The target was a lipocalin-like domain-containing protein from Cytophagales, and the starting design was a helical minibinder of 90 residues. All structures and binding effects described here were computed, and none were measured.

Target sequence: MRLFTHCLLLFLLIGLFTQCKRETDPAPVTATTQTELLTTNPWRVERVTETGGKEINKSALGLETAVLFELLFQFNTNKVVRAINLTTRQIINAGDWSLVDNNTALDIQVTGFKGKFKIIQLTRQTLILQQDQVQVNGTKQVANLVFVPNI

Starting design: MDYERYKRELYEAYRRYVREAGGSRRLRRRLRRAYEEALEKLREYHRRGEENPERREDEEAAARFILYAFEVRAGRPSELARILREERRR

Co-folded model of the target and the binder:
């Protein structure tokens, strides 16, 4: 069995399997990963809650948290995240993101939204990030940022 | 350097929004609180940038962002957002 014959058979096999959706395909049909969920659509803040789920009034939030309601967050597969003005669609800031702590947290390095955020929930419909230092009525507390897709 | 510029821009925006608030004591109090919070943040970013020159660019970006956050809080963002959305659809 010659090396070049092996390469020829391998190319034919790959070509056939791309029509049959084998596991060698670059986009497995049956798998959804956190990276795929994060990068499928932009995310917008729907509400900010206490850890028990009670909504925090937007007027009680400090400037750095309240402004997030005016932004979209687009996570790209190249590990860049962009903060985009919801209304004008102008890119306000960009930075790096990564999954850390065995994929249980997001490390986000975009100005205005920097930190490590525990992932409380990530589905096609909901992203919940926990932030330890949210200003509420002038006092820092733990809060959940609840995002929904902006399709 | 750019700190003095950002303080001035913040103050000018604050004065503008106070004038637009008219006689509303509630709105003026909200504006004052937002201004004081943003000013405190500008001082913090400036101090950190002076103490750590390699972070200076990051602290300047934070300063520009807090000015944006102030405008969002103080500048009637719901009405501005509506106008800008309508312009985009044209």
């Amino acid at each position: 069995m010659r090396l070049f014959t092996h390469c020829l058979l391998l190319f034919l096999l790959i070509g056939l399997f791309t029509q049959c959706k084998r596991e060698t395909d670059p986009a497995p049909v049956t798998a959804t990963t956190q990276t795929e969920l994060l990068t499928t659509n932009p995310w917008r803040v729907e509400r900010v809650t206490e850890t028990g789920g009670k909504e925090i009034n937007k007027s009680a939030l400090g400037l750095e948290t309240a402004v997030l309601f005016e932004l979209l967050f687009q996570f790209n597969t190249n590990k860049v995240v962009r903060a985009i003005n919801l209304t004008t669609r102008q890119i306000i800031n960009a930075g790096d993101w990564s999954l850390v702590d065995n994929n249980t947290a997001l490390d986000i390095q975009v100005t205005g939204f920097k930190g490590k955020f525990k992932i409380i929930q990530l589905t096609r419909q909901t992203l919940i990030l926990q932030q330890d230092q949210v200003q509420v009525n002038g006092t820092k507390q733990v809060a959940n940022l609840v995002f929904v897709p902006n399709i | 350097m750019d700190y003095e510029r950002y303080k001035r821009e913040l103050y000018e925006a604050y004065r503008r929004y106070v004038r637009e608030a008219g006689g509303s004591r509630r709105l003026r109090r909200r504006l004052r609180r937002a201004y004081e919070e943003a000013l405190e943040k500008l001082r913090e970013y400036h101090r950190r940038g002076e103490e750590n020159p390699e972070r200076r660019e990051d602290e300047e970006a934070a300063a520009r962002f807090i000015l944006y956050a102030f405008e969002v809080r103080a500048g009637r963002p719901s009405e501005l957002a509506r106008i800008l959305r309508e312009e985009r659809r044209r």

The binder sat on the target through its second and third helices. Along helix 3, its F65, I66, Y68, A69 and V72 covered a largely hydrophobic patch formed by the target's helical L63, V67 and L71 and the strand residue I92. Binder A61 and F65 also reached the target loop at T111.

Polar contacts surrounded this patch. From binder helix 2, E37 hydrogen-bonded to the backbone of target L63, while K41 and Y45 both engaged target E64. From helix 3, D58 formed a salt bridge with target K114, Y68 hydrogen-bonded to target N85, and R73 to the backbone of target L61. The starting sequence served as the first working design, against which mutations were compared.

## Y68F

With Y68F in binder helix 3, computed binding went down sharply. The tyrosine had lain against target V67, L71 and I92 and hydrogen-bonded to N85, whereas phenylalanine kept only the V67 contact. The two side chains differ by just a hydroxyl, so the bond to N85 probably also held the ring in place over the hydrophobic patch.

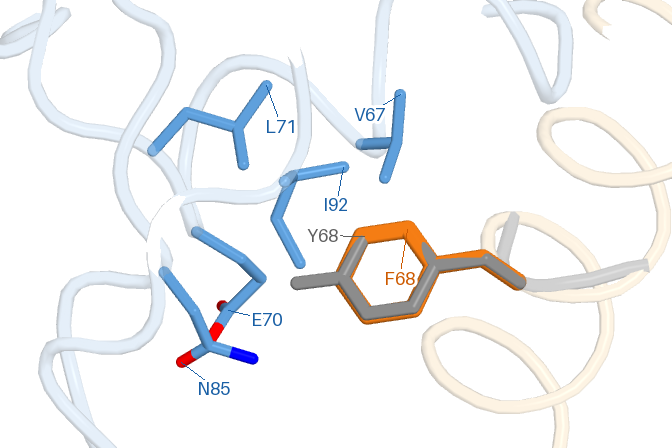
Y68F with the old side chain in gray, the new one in orange, and target V67, E70, L71, N85 and I92 in blue. The close-ups each come from a single predicted structure, whose polar contacts are dashed; a bond that most other predictions lack is treated as absent in the text.

## Y68T

Y68T scored far below the working design. The calculation could not place this binder on the target with confidence, so no new contacts could be read. Threonine has a hydroxyl, but it is short and branched, and probably could neither reach target N85 nor cover the surface that the ring had covered.

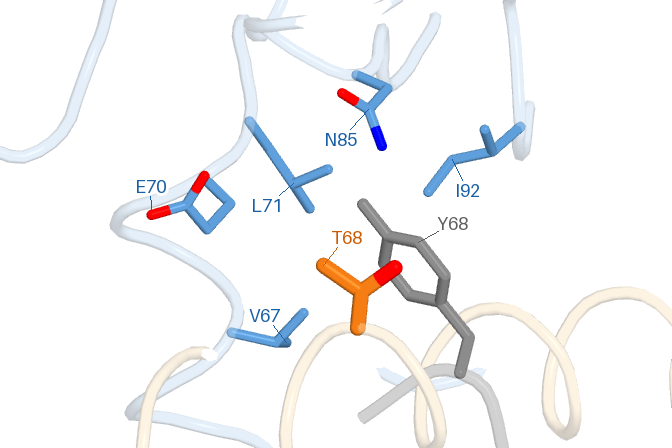
Y68T shown with target V67, E70, L71, N85 and I92.

## A38Q

The calculation strongly disfavored A38Q, in binder helix 2. Alanine had only grazed target L63, and the glutamine design had no reliable binding pose. One possible reading is that the small side chain left room for the helix to approach the target, and a longer, polar one did not fit.

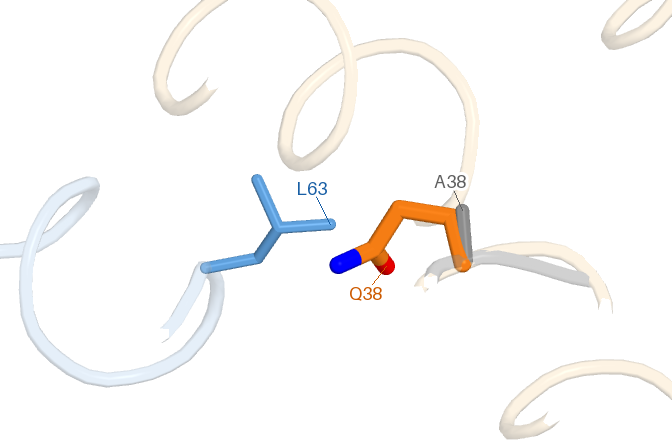
A38Q near target L63, with the variant laid onto the earlier design's pose.

## R30A

Predicted binding was stronger with R30A, also in helix 2, and this became the working design. Neither arginine nor alanine made a steady contact with the target, so the contacts did not explain the gain. Alanine favors helices, and removing a charge from this arginine-rich stretch may have steadied the binder's own fold.

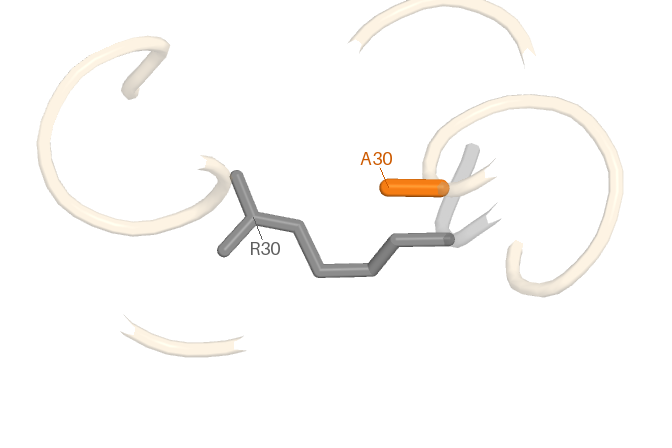
R30A, with no target residue close enough to be drawn.

## E87R

E87R, in binder helix 4, left computed binding about where it was, and was not kept. The position had no lasting contact with the target before or after, which may be why it tolerated a full reversal of charge.

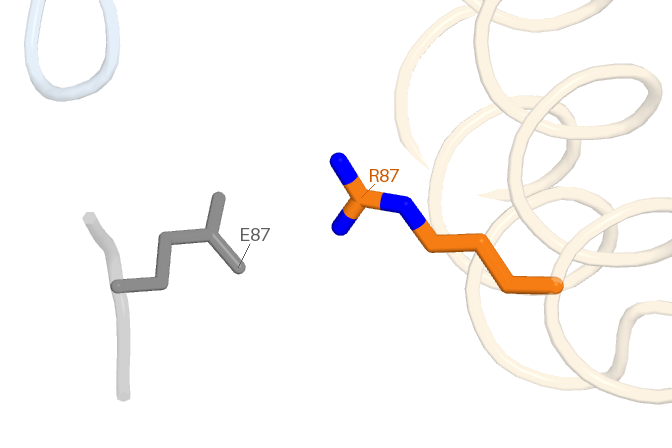
E87R with the old binder laid onto the new pose and no target residue near enough to draw.

## I66A

The I66A design scored about level with the working design, which stayed as it was. In binder helix 3, isoleucine had rested on target L63, while alanine only brushed E64. The pose shifted, and binder F65 lost its contact with target T111. The isoleucine's bulk therefore seemed dispensable, perhaps because other binder residues also covered L63.

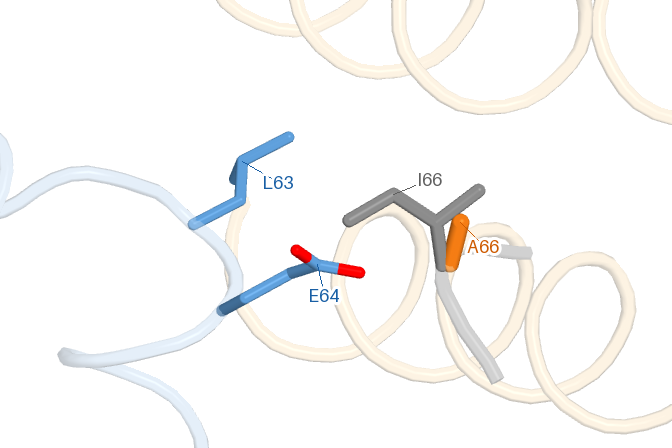
I66A beside target L63 and E64.

## D58F

Predicted binding was much weaker with D58F, near the start of binder helix 3. Aspartate had formed a salt bridge with target K114. Phenylalanine lay against K114 and T111 instead, and binder F65 lost its contacts with target L71 and T111. A ring can pack along a lysine but cannot supply the opposite charge, and here it may also have disturbed the seating of F65.

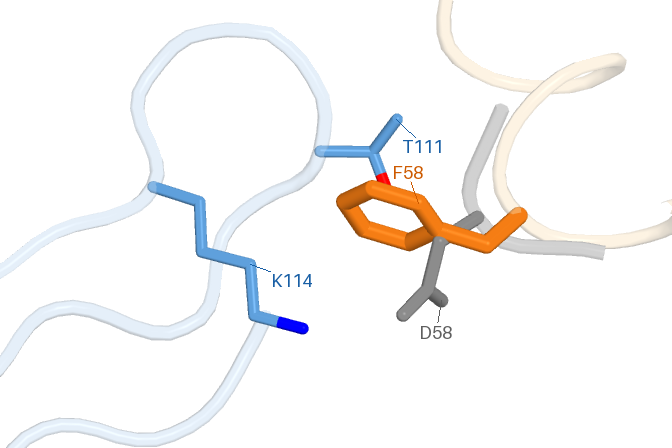
D58F with target T111 and K114.

## E37R

E37R, in binder helix 2, sent computed binding steeply down. Glutamate had fitted against target G62 and L63 and hydrogen-bonded to the L63 backbone. Arginine made no stable contact, and the binder adopted a different pose. The carboxylate most likely accepted its hydrogen bond from a backbone NH, a role that arginine's side chain, a donor, cannot fill.

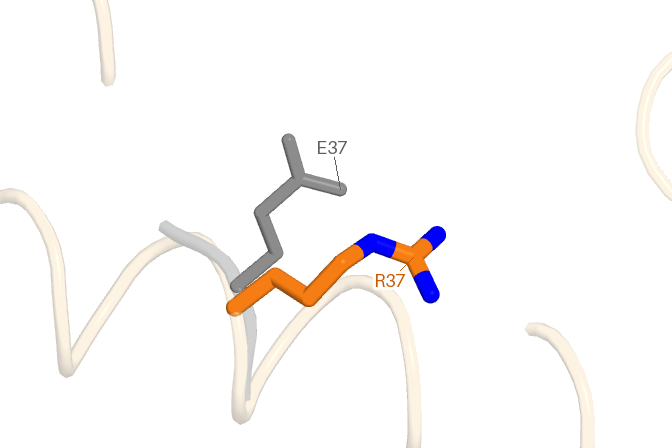
E37R with the old binder laid onto the new pose, where no target residue is close enough to be drawn.

## F65Y

F65Y was heavily disfavored by the calculation. In the working design, this helix 3 phenylalanine sat against target V67, L71, T111 and G112. Tyrosine touched N93 and T111, with the binder in a different pose. The site appeared to have no room or no partner for an added hydroxyl, in contrast to binder position 68, where the hydroxyl met target N85.

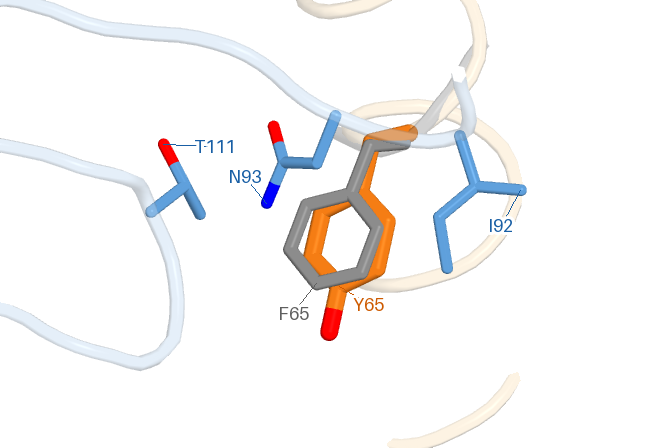
F65Y with target I92, N93 and T111, the old binder laid onto the new pose.

## S24D

S24D made no real difference to predicted binding and was not carried forward. The residue lay in a binder loop, and neither serine nor aspartate engaged the target steadily, so the new negative charge had no evident partner there.

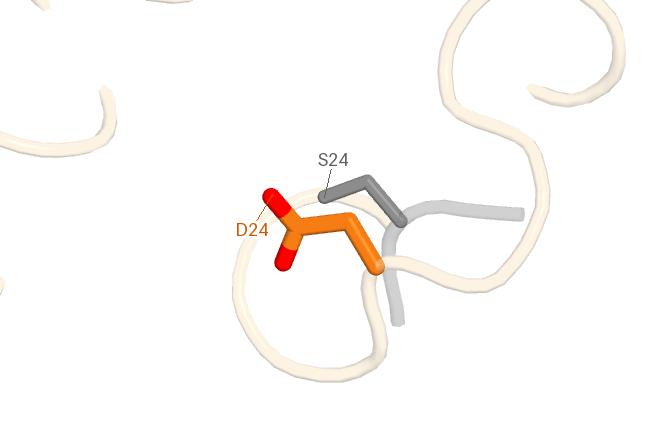
S24D, with no target residue within drawing range.

## F65M

With F65M, the design scored well below the working design. Of the phenylalanine's contacts, methionine retained only target V67. The pose shifted, binder Y68 came away from target I92, and binder V72 from target V67. A new contact between binder R90 and target N137 did not compensate. Together with F65Y, this suggested that the site needed a flat, rigid, wholly nonpolar side chain, and that hydrophobicity alone was insufficient.

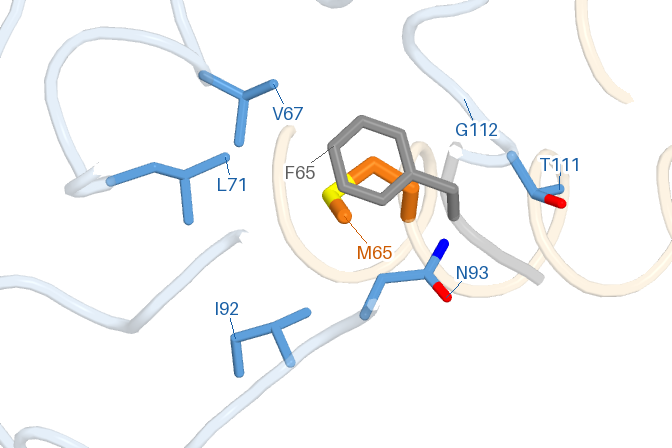
F65M among target V67, L71, I92, N93, T111 and G112.

## K41R

Computed binding held roughly steady with K41R, in binder helix 2, and lysine was retained. Lysine had packed against target E64 and formed a salt bridge with it, while lying near the like-charged target K140. Arginine preserved the bridge without the packing or the close approach to K140. Elsewhere, binder I66 gained a contact with target E64 and binder F65 lost the one with target T111. Either positive side chain seemed able to serve E64.

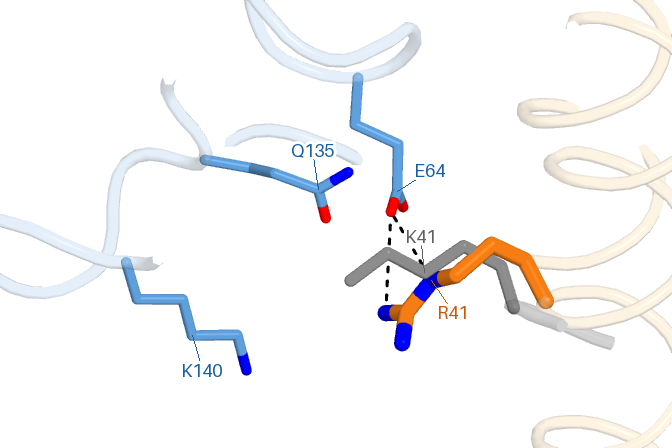
K41R with target E64, Q135 and K140.

## D58E

D58E was favored by the calculation and joined R30A in the working design. Glutamate kept the salt bridge that aspartate had made with target K114, and binder I66 picked up a contact with target E64. The extra methylene may have let the charges meet more comfortably, and glutamate also suits a helix better than aspartate. Read alongside D58F, the result pointed to a preference for negative charge here.

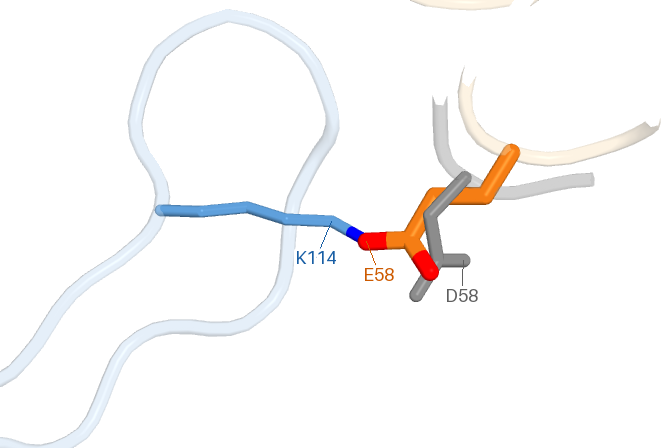
D58E next to target K114.

## R76K

For R76K, in the binder loop after helix 3, predicted binding was essentially unchanged, and arginine stayed. It had formed a salt bridge with target E70 while sitting close to the positive target K58. Lysine had no persistent contact with either. Losing an attraction and a repulsion together may have roughly cancelled out.

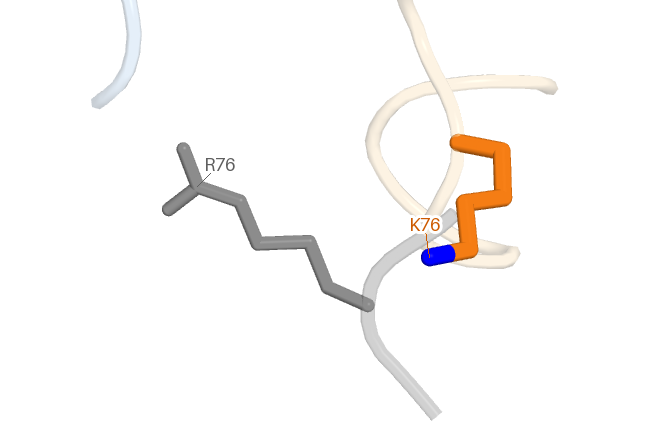
R76K with the old binder laid onto the new pose and no target residue close enough to show.

## E37L

Computed binding went down a long way with E37L. Leucine made only glancing contact with target L63, giving up the glutamate's backbone hydrogen bond and its packing on G62. Binder Y45 also lost its hydrogen bond to target E64, and binder R76 was no longer close to target K58. Although the neighboring target side chain was hydrophobic, this position seemed to depend on a polar group that could meet the backbone.

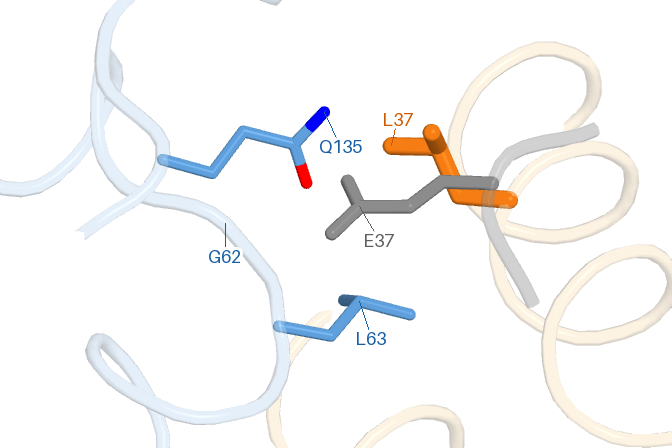
E37L with target G62, L63 and Q135.

## K41I

K41I scored below the working design. Isoleucine packed against target L63 and E64 but could not reproduce the lysine's salt bridge, and binder I66 lost its contact with target L63. The added nonpolar contact and the removal of a like charge near target K140 apparently did not make up for leaving E64 without its positive partner.

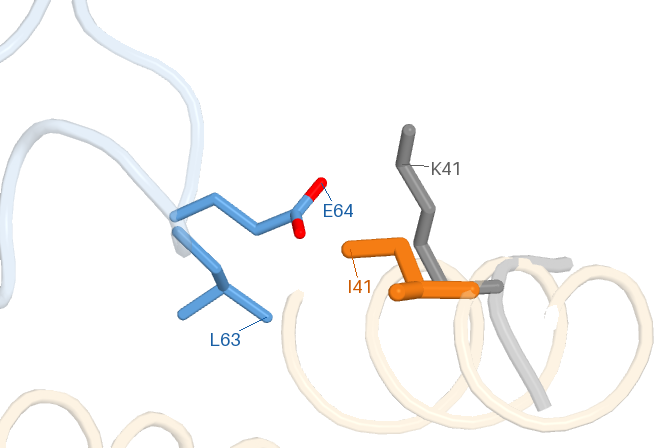
K41I against target L63 and E64.

## K41R on the R30A/D58E design

Tried with D58E now in place, K41R again scored on a par with the working design and was not adopted. Arginine formed the salt bridge to target E64 without the lysine's packing, and this time it remained close to target K140. The similar outcome with or without that proximity suggested that pairing with E64 mattered more than avoiding K140.

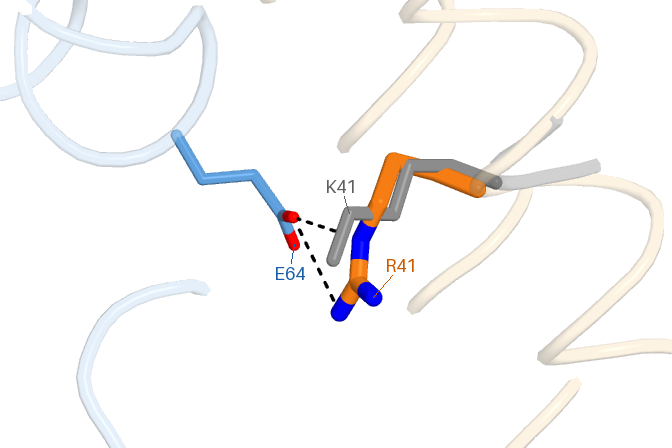
K41R beside target E64.

## E37Q

Predicted binding was weaker with E37Q, and glutamate was kept. Glutamine still touched target L63 and hydrogen-bonded to its backbone, but the G62 contact disappeared, as did the contact between binder I66 and target L63. The drop was smaller than with arginine or leucine, consistent with the hydrogen bond providing part of this position's value. A charged carboxylate may simply be a better acceptor here than a neutral amide.

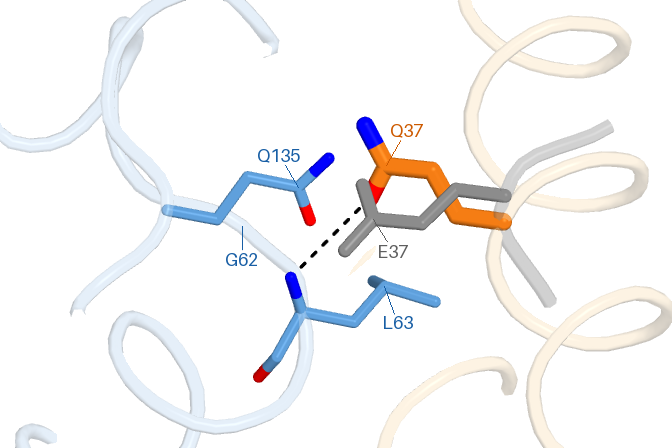
E37Q with target G62, L63 and Q135.

## The final design

The best design overall was R30A/D58E, whose predicted binding was stronger than that of the starting design.

Final sequence: MDYERYKRELYEAYRRYVREAGGSRRLRRALRRAYEEALEKLREYHRRGEENPERREEEEAAARFILYAFEVRAGRPSELARILREERRR

Its interface was predicted with confidence and remained centered on helices 2 and 3. Beyond them, binder R76 paired with target E70. In helix 4, binder E79 formed a salt bridge with target K58, binder I83 rested on target S59, and binder E86 hydrogen-bonded to target N57.

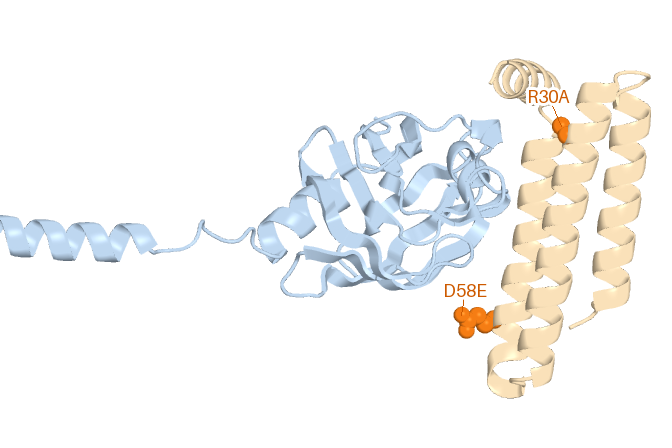
The final complex, with the target in pale blue, the binder in pale orange and the side chains changed by R30A/D58E as orange spheres.

## What the target wants from a binder

The predictions favored a pair of distinct aromatic residues over the target's hydrophobic patch. Binder position 65 did best with phenylalanine against target V67, L71 and G112, and position 68 with tyrosine, which covered V67, L71 and I92 while hydrogen-bonding to N85. Exchanging either ring for the other, or for the nonaromatic residue tried there, was strongly disfavored.

Around that core, the calculation preferred glutamate at binder position 37 for the backbone of target L63, lysine or arginine at 41 for target E64, and an acid at 58 for target K114, with glutamate ahead of aspartate. Alanine was favored over glutamine at binder position 38 and, away from the interface, over arginine at 30. Binder positions 24, 66, 76 and 87 each tolerated the one substitution tried.

The predictions argued against enlarging binder A38 to glutamine, against neutralizing or reversing the charge of binder E37, and above all against trading the polar contacts at binder positions 37, 41 and 58 for hydrophobic side chains, even where those found new surface to pack against.